# Antibody substitutions against a Tepidanaerobacter helix-turn-helix domain

This site posed a problem of mixed chemistry: lysine and arginine lay beside leucines, aromatic rings and exposed loop backbone. An antibody had to cover nonpolar surface without leaving charged groups buried and unpaired.

The target was a helix-turn-helix domain protein from Tepidanaerobacter: MESLKTIGERIKYARKLKGLTQNDIYKLTGISSGNLSDIENNKVLPSANALISLKRELGVSIDWILTGEADVAFDKKQNKSPSDIGKLSPNEIDILLKYRKLDDVDKEEIDAIIDIKLHRKNKKYLS

The starting antibody Fv was: VH: DVQLQESGPGLVKPSQSLSLTCTVTGYSITSGHLWNWIRQFPGNELEWMGYIDFEGDTEYNPSLKSRISITRDTSKNQFFLQLNPVTTEDTATYYCARNHPRRGILAYWGQGTLVTVSA VL: DIKMTQSPSLMSASPGEKVTMTCSASSSLLNVYWYQQKPRSSPKPWIYLTSNLASGVPARFSGSGSGTSYSLTISSMEAEDAATYYCQQITNLPLTFGAGTKLEIK

Modelled complex:
Amino acid sequence: MESLKTIGERIKYARKLKGLTQNDIYKLTGISSGNLSDIENNKVLPSANALISLKRELGVSIDWILTGEADVAFDKKQNKSPSDIGKLSPNEIDILLKYRKLDDVDKEEIDAIIDIKLHRKNKKYLS
Amino acid sequence: DVQLQESGPGLVKPSQSLSLTCTVTGYSITSGHLWNWIRQFPGNELEWMGYIDFEGDTEYNPSLKSRISITRDTSKNQFFLQLNPVTTEDTATYYCARNHPRRGILAYWGQGTLVTVSA
Amino acid sequence: DIKMTQSPSLMSASPGEKVTMTCSASSSLLNVYWYQQKPRSSPKPWIYLTSNLASGVPARFSGSGSGTSYSLTISSMEAEDAATYYCQQITNLPLTFGAGTKLEIK
């Protein structure tokens, strides 16, 4: 098995790294499982809109999806220091202190809940 | 409280097969994640050997591809490493490990098992 | 294969001293990942996604970098920080680790 040499292989790898099924990608992006299967098997290229959605949900750069190299740091948000989040309110500090007391399993559950609420704010899951 | 535990023979003769088991508790190996084998040589160098994912698909290090097999038994919540044939260069501590899906890092490691390949 | 090169291979630091170790990659990475390992223990997740501290990691640790050049910094060395630190990439297969930087307390 050779390394990730195609667009489809890279998308598939990133999806599996996240633990997502093709149906999970459909729920998150609207990309049908059939279209995603064709993309992952290199039968079709992803559209620009699909690339934007996959970048967002898989946490990768479009450059990496297209070329296999993460050239040019257009995704600098992933490298931001904690100081870039600005001034924290007292409520935010309290939430952060409580979060820090959780073990890794509970932190993972809280992270997932936050993601769900952010998607509900955008109404994509409720419609 | 996910736990991974390696088991298997600590001594293997050259030209024979190395077989190790990773027993997973606290999480089903079919529910998510990548289930990895990593080894650490006596000089402390780490080498990723391969993984079996939650869907049963495998990826192997090309340096080992002709010799490695990773399989699983979902009813026992175990996954396995087979390396055949082995040489003294395969002497190492063998770890199983699971990734974190959101963070990507290998978040859970077994304690490791030393395998010595010697005549 | 993406080759990960760590420098230095061995270093010493006195308590309170700032420590910086580097990790370079043979091609651009999405992110780098760091592990701490003490003798007779398995590696522990330490820094993920280049700059985020894993659970339980003291705030004196930080990670930075982009492209092919990354670093781990300890703002003020403590005795408990003596360990070997490995960088890793997951941008491409095979997954690869650096050879490690062994950090000793003076």

All structures and binding outcomes here were computed, not measured. Numbering runs sequentially along each chain, and "the parent" means the best design at that point.

## Heavy-chain Y51S+Y108R

Y51S+Y108R was predicted to leave binding essentially unchanged. Heavy-chain Y51 had only grazed target Y13, and serine lost that touch. Arginine at 108 kept the tyrosine's slight contact with target V105 but not D104. Neither ring appeared essential, and the parent stayed.

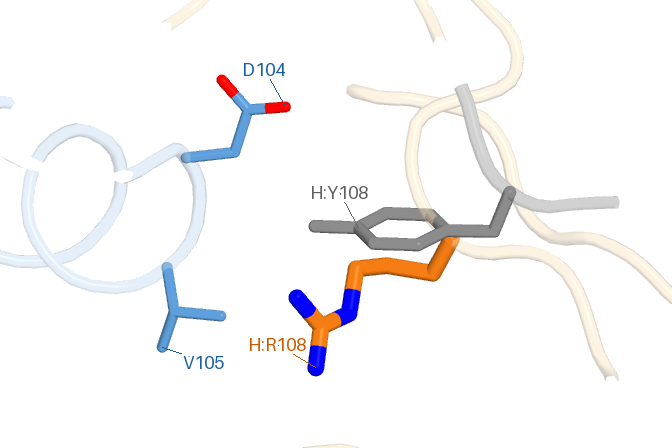
Heavy-chain Y108R near target D104 and V105, with the old side chain gray, the new one orange and target residues blue. Dashes in these pictures mark polar contacts in a single prediction; some don't hold up in repeat predictions, and the text doesn't count them.

## Light-chain T50L+N92Q

T50L+N92Q was predicted to impair binding and was dropped. Both positions had made only marginal contacts. The pose shifted, bringing heavy-chain F54 against target K16 but pulling light-chain T91 off target W64. Losing that aromatic packing may have outweighed the gain.

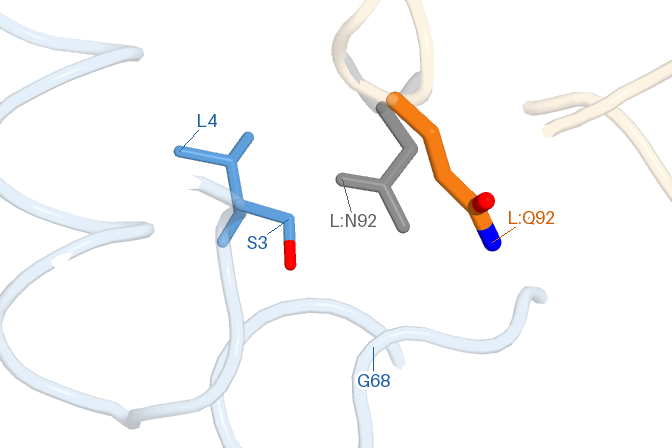
Light-chain N92Q with target S3, L4 and G68.

## Light-chain L29R+N92R

L29R+N92R was predicted to destabilize the complex severely, leaving no reliable pose. The original residues had only brushed target A70, S3 and L4, so lost contacts explained little. Extra positive charge may have been unwelcome near a basic site.

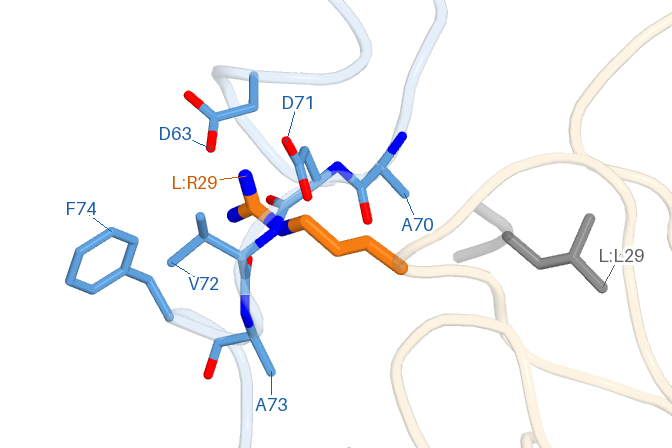
Light-chain L29R, laid onto the parent's pose, with target D63 and A70 through F74.

## Heavy-chain Y51V and light-chain S28W

With Y51V+S28W, predicted binding was greatly impaired and the pose became uncertain. Light-chain S28 had rested against target A70 and hydrogen-bonded to its backbone, a snug arrangement that tryptophan could plausibly disrupt. The earlier tolerance of serine at heavy-chain 51 made S28W the likelier cause.

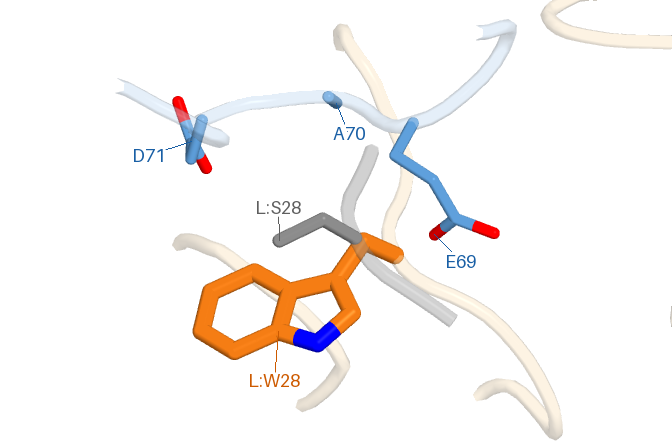
Light-chain S28W beside target E69, A70 and D71.

## Light-chain L29I+T50L+L93V

L29I+T50L+L93V was predicted to destabilize the complex sharply, and no dependable placement emerged. Of these residues, only light-chain L93 had packed substantially, against target L4 and Y13. Valine may have been too short, although the other substitutions could also have contributed.

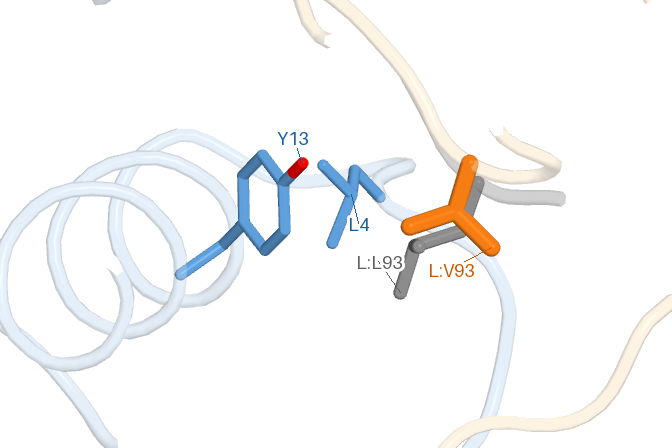
Light-chain L93V with target L4 and Y13.

## Heavy-chain H100D and light-chain L30N+I90V

H100D+L30N+I90V was predicted to impair binding badly, with no trustworthy pose. Light-chain L30 had covered target V60, W64 and A70, while light-chain I90 lay against target L17. Making one polar and shortening the other probably weakened hydrophobic burial. Heavy-chain H100 had made no lasting contact.

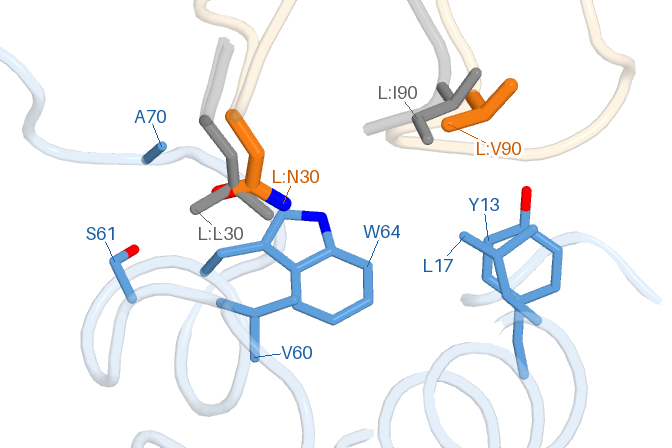
Light-chain L30N+I90V with target Y13, L17, V60, S61, W64 and A70.

## Heavy-chain F54I and light-chain I90F

For F54I+I90F, the prediction was a strongly destabilized complex of uncertain geometry. Heavy-chain F54 had lain over target G19, where glycine lets a ring approach the backbone. Light-chain I90 had combined packing against target L17 with a backbone hydrogen bond to target Y13. Both positions stayed hydrophobic, suggesting that shape mattered at one or both.

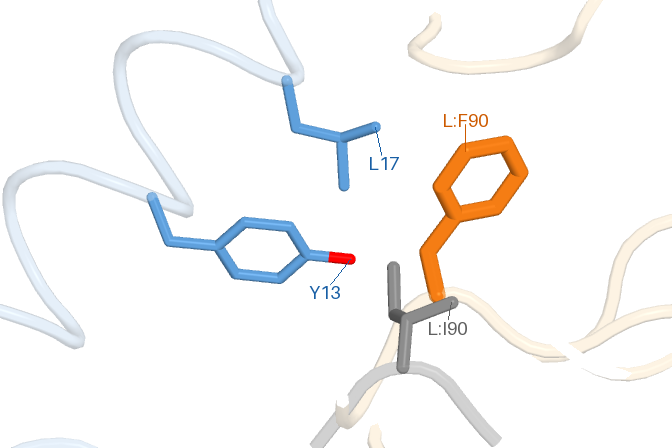
Light-chain I90F with target Y13 and L17.

## Heavy-chain E55K+R103I and light-chain T91L

E55K+R103I+T91L was predicted to impair binding severely and could not be placed reliably. Heavy-chain E55 had formed salt bridges with target R15 and K16, which lysine would be expected to repel. The variant also removed heavy-chain R103's hydrogen bond to target Y99 and altered light-chain T91 beside target W64. The parent was still the starting design.

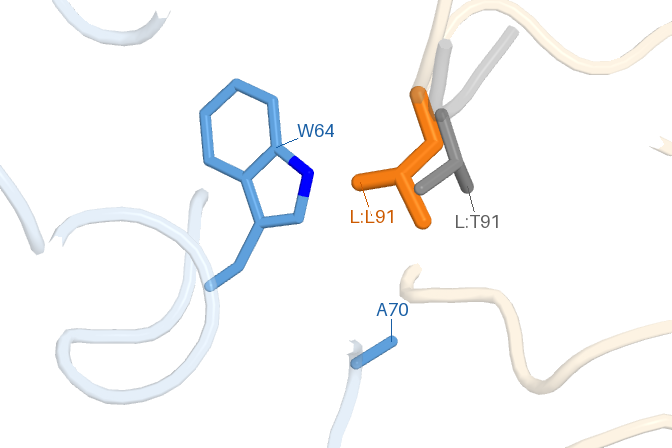
Light-chain T91L with target W64 and A70.

## Heavy-chain R102E+G104L

R102E+G104L was predicted to stabilize the complex and became the parent. Heavy-chain R102 gave up salt bridges to target D111 and D115, and the glutamate only skimmed target K18 and I85. Leucine at 104, however, settled against target L17 and K18, where glycine had offered nothing.

In the shifted pose, heavy-chain F54 reached target K16, while heavy-chain E59 and light-chain L93 engaged target S3. The new packing plausibly repaid the lost salt bridges.

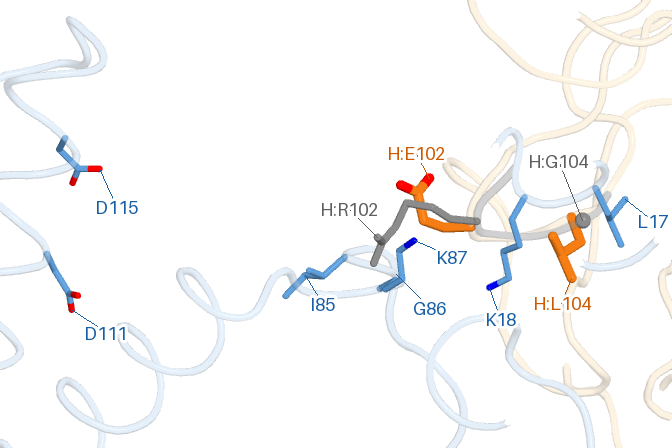
Heavy-chain R102E+G104L with target L17, K18, I85, G86, K87, D111 and D115.

## Heavy-chain W35L+E102R+R103I

W35L+E102R+R103I was predicted to impair binding and was set aside. The restored heavy-chain R102 paired with target D111 and contacted target Y99, but the pose moved and heavy-chain L104 lost target K18. Isoleucine at 103 merely brushed target D104. Heavy-chain W35 had no stable target contact, though replacing it may have disturbed the antibody's own packing.

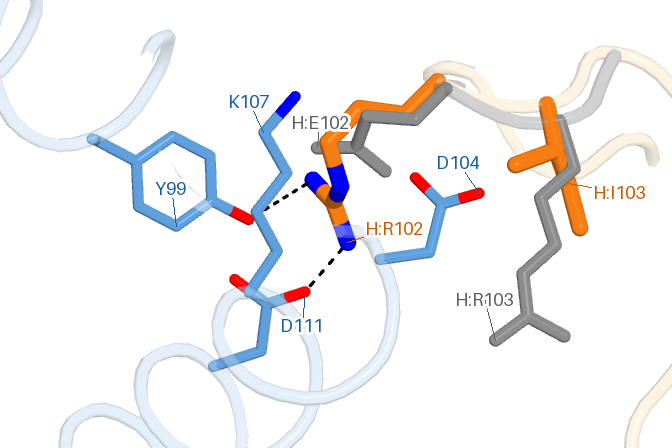
Heavy-chain E102R+R103I with target Y99, D104, K107 and D111, the parent laid onto the new pose.

## Heavy-chain G32N+R103E

Predicted binding improved with G32N+R103E, which was carried forward. Unlike glycine, heavy-chain N32 nestled against target G19 and hydrogen-bonded to its backbone. Position 103 made no persistent contact before or after, so any benefit there may have been longer-range electrostatics. The gain came despite a shift that cost the heavy-chain contacts of F54 with target K16, E59 with target S3 and L104 with target K18.

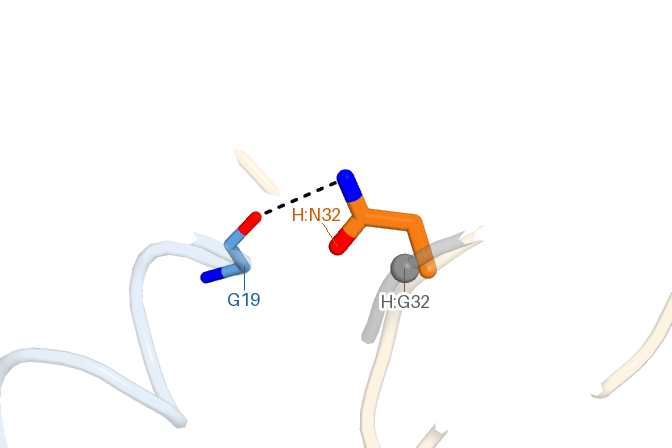
Heavy-chain G32N beside target G19.

## Heavy-chain L34H and light-chain L30S+T91L

L34H+L30S+T91L was predicted to destabilize the complex drastically, with no credible pose. Heavy-chain L34 had sat against target K16 and L17, and light-chain L30 against the target W64 patch. Polar replacements probably suited those surfaces poorly, though T91L, at a residue whose backbone bonded to target W64, could have shared the blame.

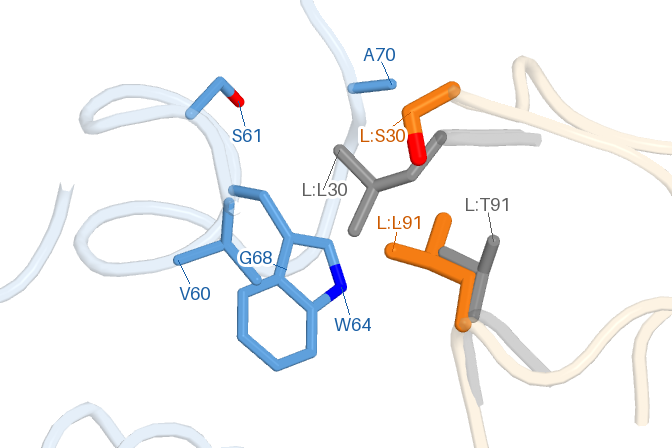
Light-chain L30S+T91L, laid onto the parent's pose, with target V60, S61, W64, G68 and A70.

## Heavy-chain N32G and light-chain L30G

N32G+L30G was predicted to impair binding, so the parent stood. Heavy-chain 32 lost its hydrogen bond to target G19, and light-chain 30 lost target V60 and W64. As the pose moved, heavy-chain F54 gained target K16 and L20 and heavy-chain L104 gained target F74, apparently too little to compensate.

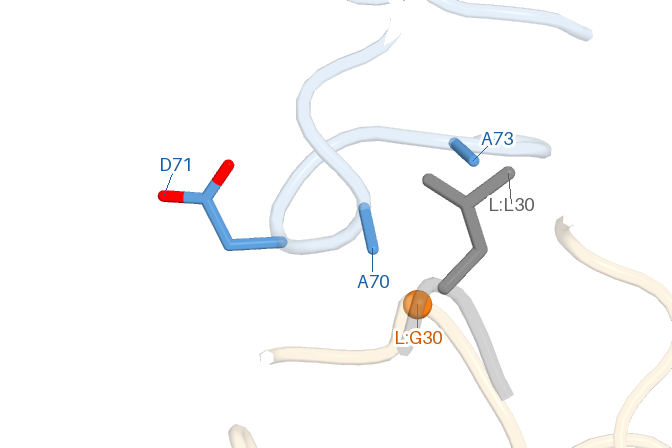
Light-chain L30G with target A70, D71 and A73, the parent laid onto the new pose.

## Heavy-chain D57F and light-chain L30I

A large predicted impairment of binding followed D57F+L30I. Phenylalanine at heavy-chain 57 could not keep the salt bridge to target K16, and heavy-chain E55 also lost its bridge to target R15. Light-chain I30 retained target V60 and W64, losing only A70. The broken charge network looked the likelier cause, although it was not tested alone.

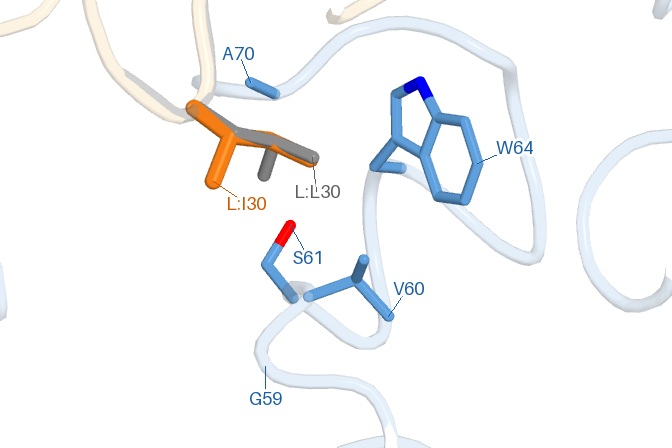
Light-chain L30I with target G59, V60, S61, W64 and A70, the parent laid onto the new pose.

## Heavy-chain H33S+N99L+H100D

H33S+N99L+H100D was predicted to stabilize the complex and became the parent. Heavy-chain N99 had hydrogen-bonded to the backbone of target L17, whereas leucine packed against that residue. Positions 33 and 100 made no lasting contact in either form.

The pose adjusted so that heavy-chain F54 met target K16 and L20 and heavy-chain L104 regained target K18, while heavy-chain N32 lost its hydrogen bond. Broader nonpolar burial seemed to outweigh the lost polar bonds.

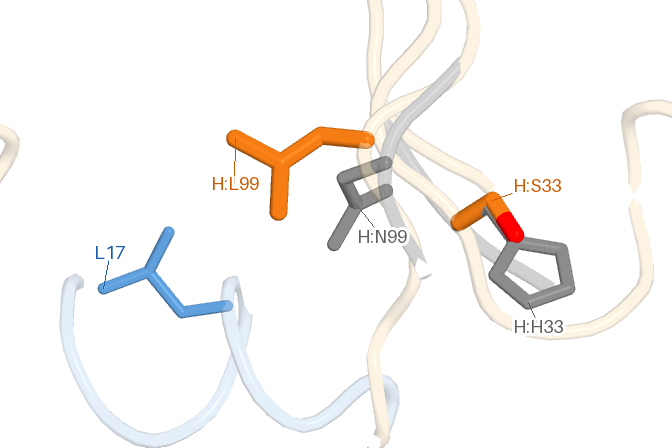
Heavy-chain N99L+H33S with target L17, the parent laid onto the new pose.

## Heavy-chain L104F and light-chain S27A+L30A

L104F+S27A+L30A was predicted to destabilize the complex and was not kept. Heavy-chain F104 still covered target L17 and K18, and light-chain 27 stayed out of contact, but light-chain A30 no longer reached target V60 or W64. The accompanying shift also separated heavy-chain L99 from target L17 and light-chain S28 from target A70, suggesting a looser fit overall.

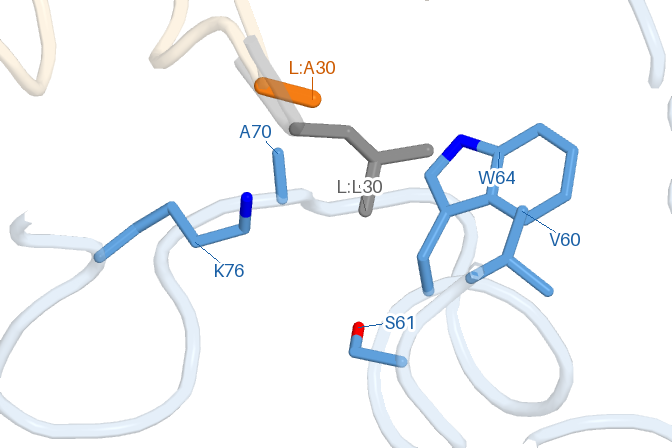
Light-chain L30A with target V60, S61, W64, A70 and K76.

## What this target wants from a binder

The best design carried heavy-chain G32N+H33S+N99L+H100D+R102E+R103E+G104L and the original light chain. It had a confidently modelled interface and was predicted to bind far better than the start.

Its sequence was: VH: DVQLQESGPGLVKPSQSLSLTCTVTGYSITSNSLWNWIRQFPGNELEWMGYIDFEGDTEYNPSLKSRISITRDTSKNQFFLQLNPVTTEDTATYYCARLDPEELILAYWGQGTLVTVSA VL: DIKMTQSPSLMSASPGEKVTMTCSASSSLLNVYWYQQKPRSSPKPWIYLTSNLASGVPARFSGSGSGTSYSLTISSMEAEDAATYYCQQITNLPLTFGAGTKLEIK

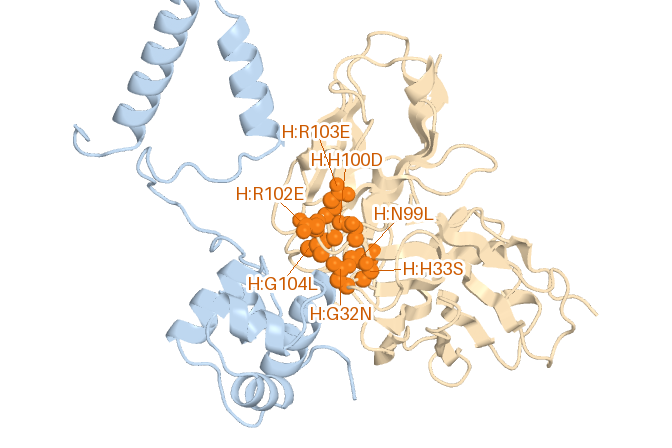
The final complex, with the target pale blue, the binder pale orange and side chains that differ from the start as orange spheres.

Because substitutions always came in groups, individual preferences remain inferences. The predictions favored acidic heavy-chain D53, E55 and D57 around target K16, with E55 also reaching target R15. They favored aliphatic cover for target L17 and K18, supplied by heavy-chain L34, L99, P101 and L104 and light-chain I90. Near target G19, they favored heavy-chain N32 and the ring of heavy-chain F54.

On the light chain, they favored leucine at 30 against target V60, W64 and A70, since every variant replacing it fared worse. They also supported a small residue at 28, leucine at 93 against target L4 and Y13, and retaining I90 and T91, whose backbones bonded to target Y13 and W64.

The predictions argued against removing or reversing the acidic cluster, and against shrinking, enlarging or adding polarity to the fitted hydrophobic residues. Salt bridges to target D111 and D115 appeared expendable when packing around target L17 improved.